# Antibody Variants Against BolA-like Protein 3

The target is BolA-like protein 3 from Ascaridoidea: MLRLRLPRLLTANAHRALCSARSQTEGEKRITKLLQKRFPNATTIDVMDVSSGCGSMYQIVVECDDFKGLPKVRQHRMVTDTLKEEIASMHGVVVETSTPK

The starting Fv, with heavy (HC) and light (LC) chains each numbered sequentially: VH: EVQLLESGGGLVQPGGSLRLSCAASGFDIDDYGTSWVRQAPGKGLEWVSSIVSSSGSTYYADSVKGRFTISRDNSKNTLYLQMNSLRAEDTAVYYCARPGDGDKWVLFEMAVWGQGTTVTVSS VL: QAVLTQPASLSASPGASASLTCTLRSGLSVGEYNIYWYQQKPGSPPQYLLYYFSDLYKQQGSGVPSRFSGSKDASANAGILLISGLQSEDEADYYCMIARGYVLVFGGGTKLTVL

Predicted structure:
């Protein structure tokens, strides 16, 4: 089994930073490309397979000016509509959206 | 205030049809994936159907495929369940439900529920 | 075989802890799923409690007391709902749920009695 060299107290942010330093999975790459196409002006697109590469659970972060003036539910819908076919093969997803500072 | 209100339940003979309604208030029905969940008397919860985007993408439990149709009318802010070829085992309280709000969206939580409407299929 | 299996009933004393299991059938791995939990009291609709994927990816439902928590037992292939400091109002039916894409599946439910 792969031995991780991380602090004993792993936070969500520390876990994400470790995953970002590793090679992206094929699922992470494909979802990222779909989101880049939909949100060409996004300042952040971060797609993390949180199921250890199984492709079953993702955390998705999109930071984009396109969300300005929209309620959160509309912002989330823009992301999930883009990924509706991909979500059909997932077991869960967490979506975060924001506008750039 | 966010609310869901089911209606249209009643007594119907086997082989009959019934249309349930779920009126949404306090939010736009097409912004959320919305689901029907049923519960037979003295039994557990059973997911029946979902409509998950404004494009009308729909999903059904195997037990109701080909007999039930989920739909919505955005101008009336209302979700529907058309039930055809009803059977005794379709007897249940039918709930509609949707996900919650928040800065993070967890796609499949059912955080808001209606009170339910009762369907009885009996000869 | 049922996708999710829950024991039909469980009894525990006030102040004790109850551990409610939700076992996935052979061929499914609990480590790949969000496990959603719901409480239902007689005459009322279900109420969302929480989901658990891992200690890093979990959510408490709005207004749900912290004595409710989720976990997983990988060796049993099960999701766990832990209720600590049991109170009489915790007497209810409890359902687990998973999603396989847009297809949702509930367990059969556990009736928790607090005596």
């Amino acid at each position: 089994m792969l031995r991780l060299r991380l602090p004993r107290l792993l936070t969500a942010n520390a876990h994400r930073a470790l995953c970002s330093a590793r090679s992206q999975t094929e699922g992470e790459k494909r979802i990222t490309k779909l989101l880049q196409k939909r949100f060409p002006n996004a300042t952040t697109i971060d797609v993390m397979d949180v199921s250890s590469g199984c492709g079953s659970m993702y955390q998705i972060v999109v930071e984009c000016d396109d969300f300005k003036g929209l309620p959160k539910v509309r912002q989330h819908r823009m992301v999930t509509d883009t990924l509706k076919e991909e979500i059909a093969s997932m077991h869960g997803v967490v979506v975060e959206t924001s506008t750039p500072k | 205030e966010v609310q869901l209100l089911e209606s249209g339940g009643g007594l119907v003979q086997p082989g009959g049809s019934l249309r349930l309604s779920c009126a949404a208030s306090g939010f736009d029905i097409d912004d959320y994936g919305t689901s029907w969940v049923r519960q037979a008397p003295g039994k557990g919860l059973e997911w029946v159907s979902s409509i998950v985007s404004s494009s009308g993408s729909t999903y059904y439990a195997d037990s109701v495929k080909g007999r039930f149709t989920i739909s919505r009318d955005n101008s009336k802010n209302t979700l529907y369940l058309q039930m055809n070829s009803l059977r005794a085992e379709d007897t249940a309280v039918y709930y509609c439900a949707r996900p919650g709000d928040g800065d993070k969206w967890v796609l499949f939580e059912m955080a808001v529920w209606g009170q339910g409407t009762t369907v009885t299929v009996s000869s | 075989q049922a996708v999710l299996t829950q024991p039909a009933s469980l009894s525990a004393s006030p102040g004790a802890s109850a551990s409610l299991t939700c076992t996935l059938r052979s061929g499914l791995s609990v480590g790949e799923y969000n496990i959603y939990w719901y409480q239902q009291k007689p005459g009322s609709p279900p109420q969302y409690l929480l989901y658990y994927f891992s200690d890093l990816y979990k959510q408490q439902g709005s207004g749900v007391p912290s004595r409710f928590s989720g976990s997983k037992d990988a060796s049993a292939n099960a999701g766990i709902l832990l209720i600590s400091g049991l109170q009489s109002e915790d007497e209810a039916d409890y359902y687990c749920m998973i999603a396989r894409g847009y297809v949702l599946v509930f367990g059969g439910g556990t009736k928790l009695t607090v005596l």

None of these antibodies has been made or assayed; all structures and binding effects are computed predictions.

## Step 1: HC Trp105→Tyr

HC Trp105→Tyr, in CDR-H3, is predicted to be beneficial. Both residues rest against target His76 and Thr80 and hydrogen-bond, backbone to backbone, with target Val95. Tyrosine also packs against that valine, suggesting that the smaller ring fits more closely here. Although LC Tyr57 loses its hydrogen bond to target Gln59, this variant becomes the parent sequence.

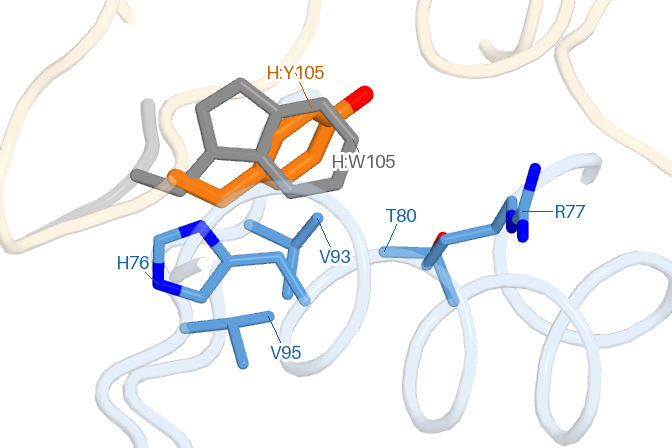
HC Trp105→Tyr, with the old side chain gray, the new one orange, and target residues including His76, Thr80 and Val95 blue. Throughout, dashed lines are the polar contacts of just the one model drawn; the discussion ignores those that don't recur across predictions.

## Step 2: HC Leu107→Phe

The predicted effect of HC Leu107→Phe is strongly negative. This CDR-H3 leucine lies against target Ile87 and Val93 and pairs with the backbone of the latter. The phenylalanine variant cannot be placed reliably on the target, so no new contacts explain the loss. Leucine stays.

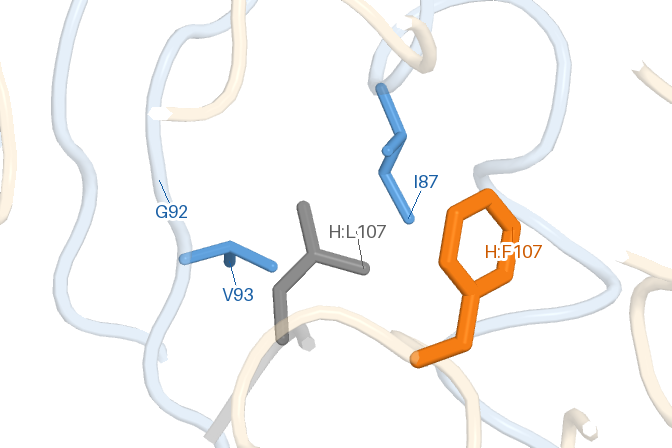
HC Leu107→Phe overlaid on the parent pose, near target Ile87, Gly92 and Val93.

## Step 3: HC Gly33→Pro

HC Gly33→Pro is predicted to be neutral and is not kept. Neither residue makes lasting contact with the target, and CDR-H1 apparently tolerates proline's stiffer backbone without profiting from it.

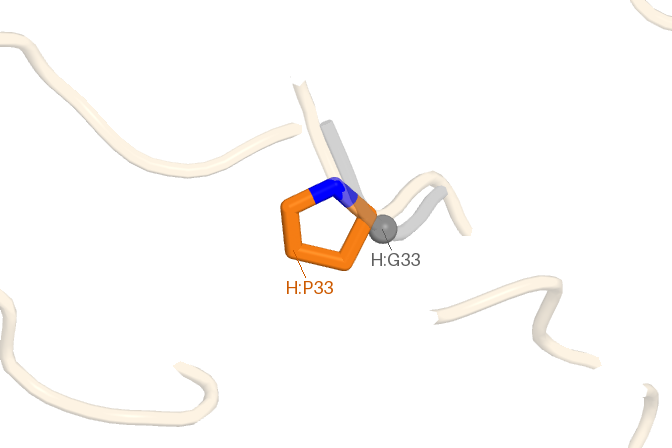
HC Gly33→Pro, with no target residue close enough to draw.

## Step 4: HC Asp28→Ser / LC Phe53→Tyr

Together, HC Asp28→Ser / LC Phe53→Tyr have a neutral predicted effect. Serine gives up a CDR-H1 salt bridge to target Arg74, while the CDR-L2 tyrosine covers target Val50, Ser51 and Met57 as phenylalanine does. Contacts around target Arg77 also rearrange, and its salt bridge with HC Asp31 disappears. These charge pairs seem dispensable in this combination. The parent sequence is unchanged.

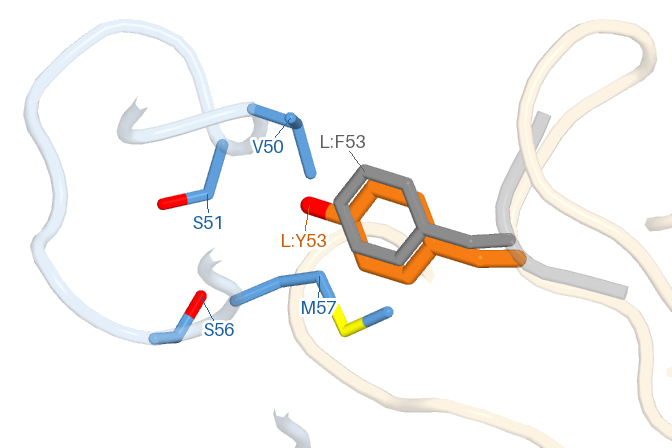
LC Phe53→Tyr beside target Val50, Ser51, Ser56 and Met57.

## Step 5: HC Leu107→Gly

HC Leu107→Gly is predicted to be highly deleterious and is dropped. No dependable model of the complex emerges. Glycine removes the side chain that meets target Ile87 and Val93, and its flexibility may also loosen the backbone pairing there.

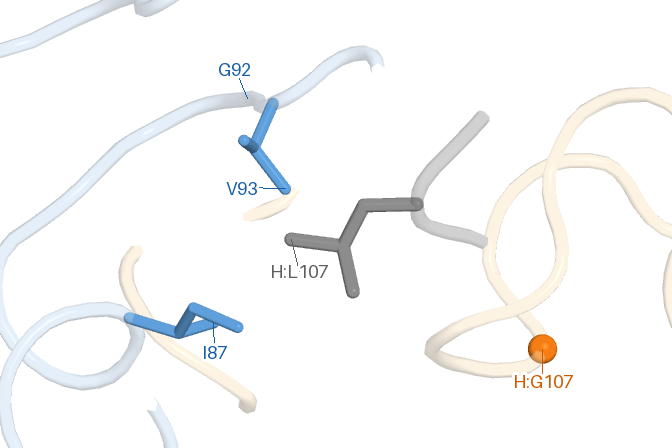
HC Leu107→Gly superimposed on the parent pose, with target Ile87, Gly92 and Val93.

## Step 6: HC Ser54→Gln / HC Val106→Phe

For HC Ser54→Gln / HC Val106→Phe, the predicted effect is large and negative. In the parent sequence, HC Ser54 of CDR-H2 touches target Arg77 and hydrogen-bonds to target Asp81, while HC Val106 of CDR-H3 only grazes target Val93 and Val94. Both replacements are bulkier, so crowding is plausible, but the variant's placement is uncertain and neither change can be blamed alone. Both are discarded.

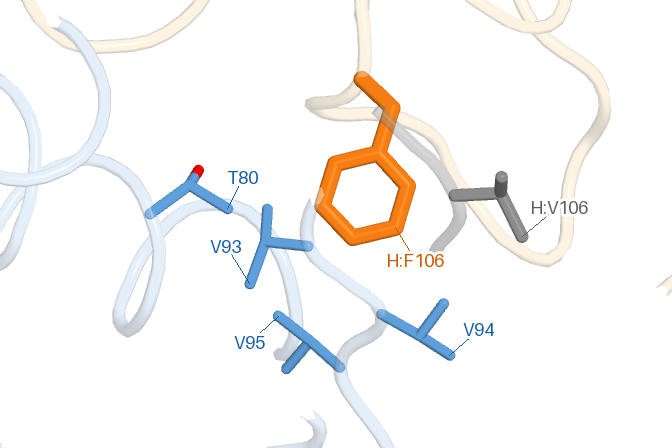
HC Val106→Phe laid onto the parent pose, near target Thr80, Val93, Val94 and Val95.

## Step 7: HC Tyr105→Ala

HC Tyr105→Ala is predicted to be severely deleterious. The variant yields no trustworthy bound structure. A methyl group probably cannot replace the ring's packing against target His76, Thr80 and Val95, even though alanine retains the backbone atoms needed for hydrogen bonding. Tyrosine stays.

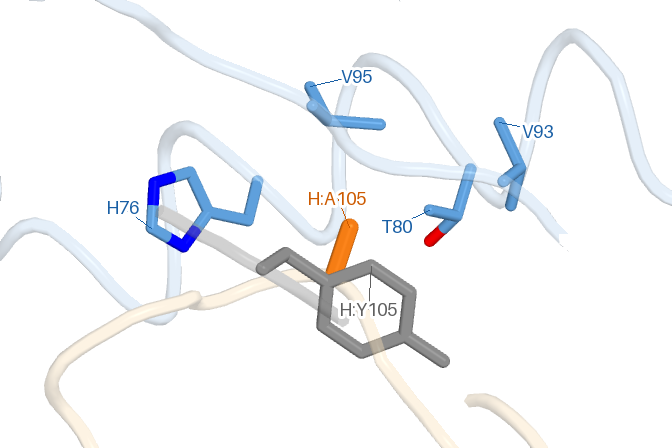
HC Tyr105→Ala overlaid on the parent pose, with target His76, Thr80, Val93 and Val95.

## Step 8: HC Tyr105→Asn

HC Tyr105→Asn has a strongly negative predicted effect and is not adopted. Again the binding geometry is unresolved. Asparagine is larger than alanine, but its polar amide is presumably a poor match for the partly hydrophobic surface that tyrosine covers.

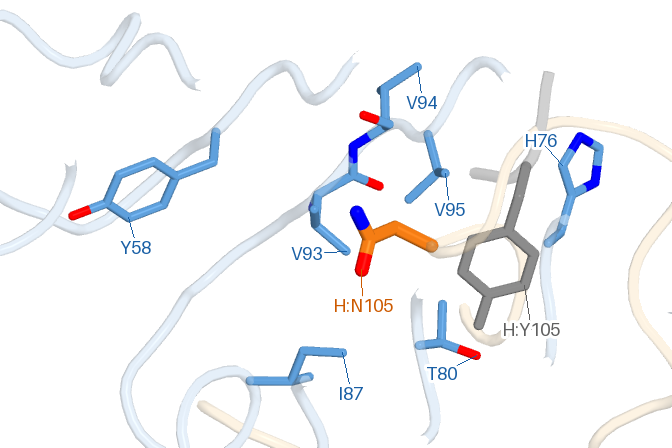
HC Tyr105→Asn on the parent pose, among target residues including His76, Thr80 and Val95.

## Step 9: HC Ser53→Gly / LC Ser29→Asn

HC Ser53→Gly / LC Ser29→Asn is predicted to be beneficial, and both changes enter the parent sequence. In CDR-H2, serine presses against target Arg77, whereas glycine merely brushes target Arg77 and Asp81. Neighboring HC Ser54 gains a backbone hydrogen bond to target Asp81, and LC Tyr51 now meets target Val94. LC position 29, in CDR-L1, has no stable target contact before or after. Glycine may let CDR-H2 settle against the target helix, but the contributions of the two changes cannot be separated.

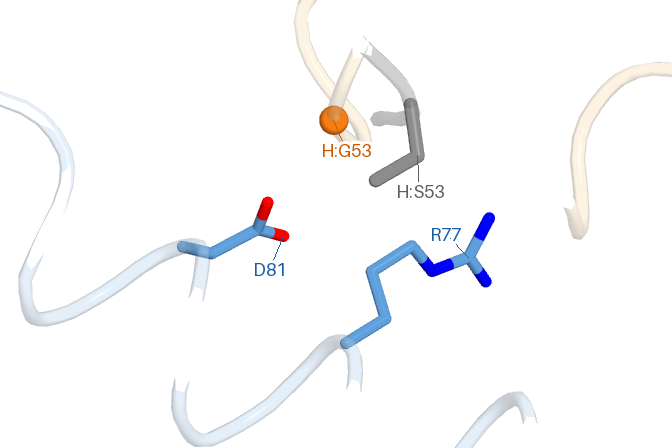
HC Ser53→Gly beside target Arg77 and Asp81.

## Step 10: HC Ser55→Asp

The predicted effect of HC Ser55→Asp is positive, and the change is carried forward. This CDR-H2 serine hardly reaches target Lys84, while aspartate forms a salt bridge with it. Pairing a carboxylate with the lysine's positive charge is the likely source of the gain. Elsewhere, HC Asp31 trades its salt bridge with target Arg77 for a backbone hydrogen bond, and LC Tyr51 loses its packing against target Val94.

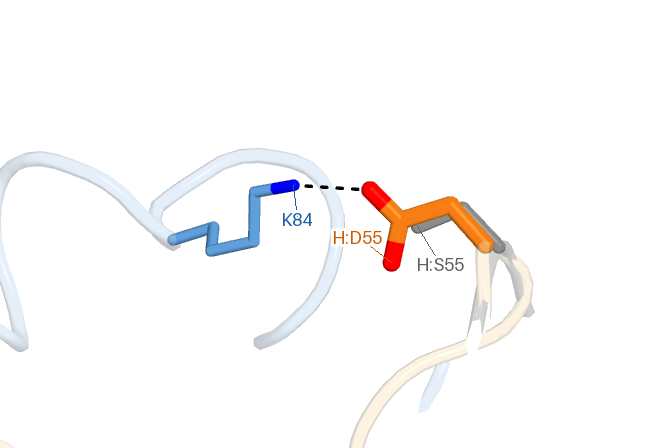
HC Ser55→Asp beside target Lys84.

## Step 11: HC Gly102→Ser

HC Gly102→Ser is predicted to be neutral. Either residue at this CDR-H3 position only skims target Lys72 and His76, so the added hydroxyl finds no steady partner on the target. HC Lys104 loses its salt bridge to target Glu96 at no evident net cost. Glycine is retained.

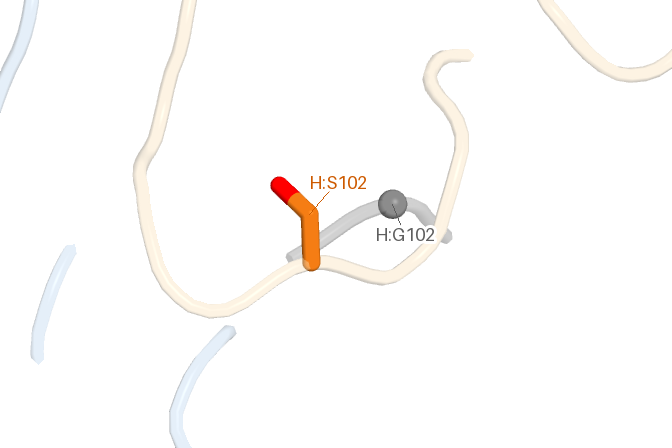
HC Gly102→Ser, with no target residue within drawing distance.

## Step 12: HC Leu107→Tyr / LC Glu32→Leu

HC Leu107→Tyr / LC Glu32→Leu has a neutral predicted effect, leaving the parent sequence in place. Tyrosine preserves the packing against target Ile87 and Val93, along with the backbone pairing. In CDR-L1, leucine keeps the backbone hydrogen bonds to target Ser56 and His91 and adds contact with target Cys54. LC Arg100 no longer packs against target His91.

Compare step 2: a ring can fit at HC position 107, so size alone cannot explain the phenylalanine result. The hydroxyl, the accompanying LC change or the changes adopted in between could account for the difference.

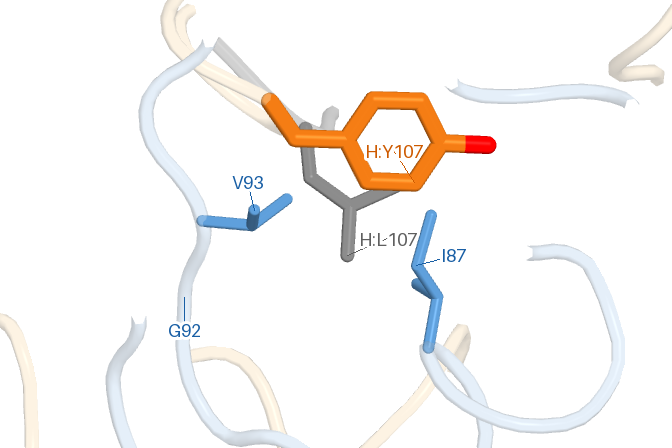
HC Leu107→Tyr near target Ile87, Gly92 and Val93.

## Step 13: LC Ala99→Ser

LC Ala99→Ser, in CDR-L3, is predicted to be neutral and is left out. Alanine makes only glancing contact with target Met90 and His91, while serine hydrogen-bonds to that histidine's backbone. The new bond may do no more than repay the cost of stripping water from the hydroxyl.

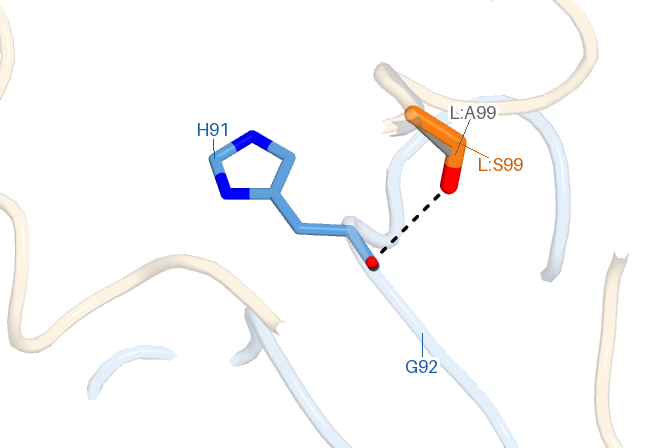
LC Ala99→Ser beside target His91 and Gly92.

## Step 14: HC Ser57→Tyr / HC Tyr105→Val

The predicted effect of HC Ser57→Tyr / HC Tyr105→Val is neutral, and neither change is kept. In CDR-H2, tyrosine packs against target Lys84 in place of serine's hydrogen bond, and HC Asp55 loses its bridge to that lysine. Valine retains contact with target His76 and the backbone bond to target Val95, but gives up the ring's wider packing.

Other salt bridges shift: HC Asp31 pairs with target Arg77 and HC Asp103 with target Lys72, while the bridge from HC Lys104 to target Glu96 breaks. Gains and losses may cancel. Set beside alanine and asparagine, valine suggests that hydrophobic bulk matters more than aromaticity, though it is not tried alone.

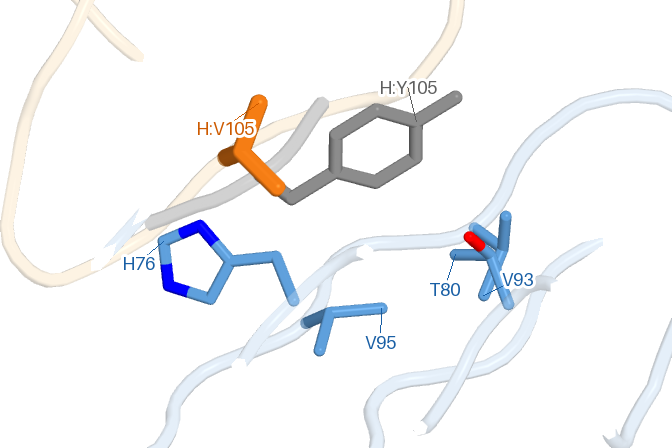
HC Tyr105→Val with target His76, Thr80, Val93 and Val95.

## Step 15: HC Tyr105→Trp / LC Arg100→Gln

HC Tyr105→Trp / LC Arg100→Gln is predicted to be neutral, so the parent sequence stands. Tryptophan keeps tyrosine's contacts and reaches target Val93, and HC Val106 now packs against target Val94. In CDR-L3, arginine leans on target His91, whereas glutamine scarcely touches it or target Met90. Tryptophan contacts target Val95 here, unlike in the starting design, so tyrosine's advantage in step 1 may depend on the surrounding sequence.

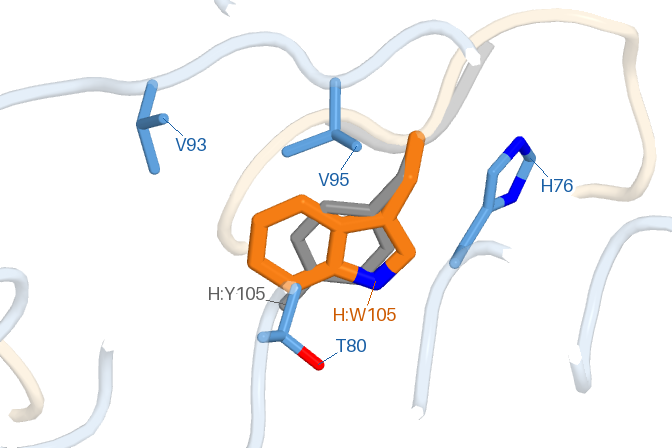
HC Tyr105→Trp with target His76, Thr80, Val93 and Val95.

## The resulting design

The best design carries HC Ser53→Gly / HC Ser55→Asp / HC Trp105→Tyr / LC Ser29→Asn, and its predicted advantage over the start is large.

Its sequence is: VH: EVQLLESGGGLVQPGGSLRLSCAASGFDIDDYGTSWVRQAPGKGLEWVSSIVGSDGSTYYADSVKGRFTISRDNSKNTLYLQMNSLRAEDTAVYYCARPGDGDKYVLFEMAVWGQGTTVTVSS VL: QAVLTQPASLSASPGASASLTCTLRSGLNVGEYNIYWYQQKPGSPPQYLLYYFSDLYKQQGSGVPSRFSGSKDASANAGILLISGLQSEDEADYYCMIARGYVLVFGGGTKLTVL

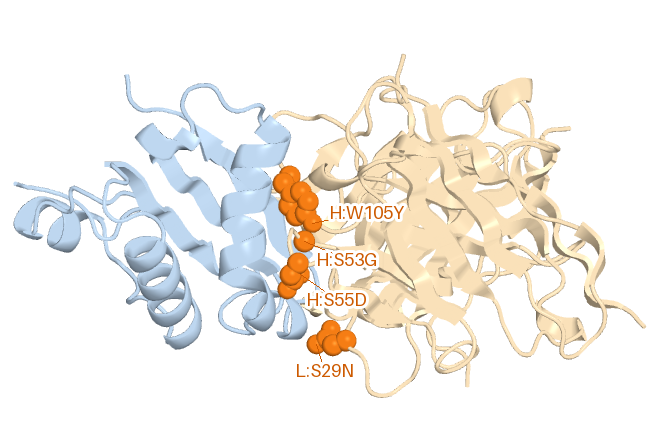
The whole complex, with the target pale blue, the binder pale orange, and side chains that differ from the start as orange spheres.

## What this target wants from a binder

The predictions favor a CDR-H3 whose backbone pairs with the target strand at Val93 and Val95, supported by hydrophobic side chains at HC positions 105 and 107. Tyrosine and leucine, respectively, are the best-supported choices.

Along the target's basic helical face, they favor acidic and small residues: HC Asp31 near target Arg74 and Arg77, HC Asp55 opposite target Lys84, and a compact HC Gly53 and Ser54 beside target Asp81. The modelled light chain supplies aromatic cover, with LC Phe53 and Tyr57 around target Val50 and LC Tyr102 on target Ile87, although no step removes these rings.

Extra contacts alone do not assure a predicted gain. The predictions argue against alanine or asparagine at HC position 105, glycine or phenylalanine at HC position 107, and the combination of HC Gln54 with HC Phe106.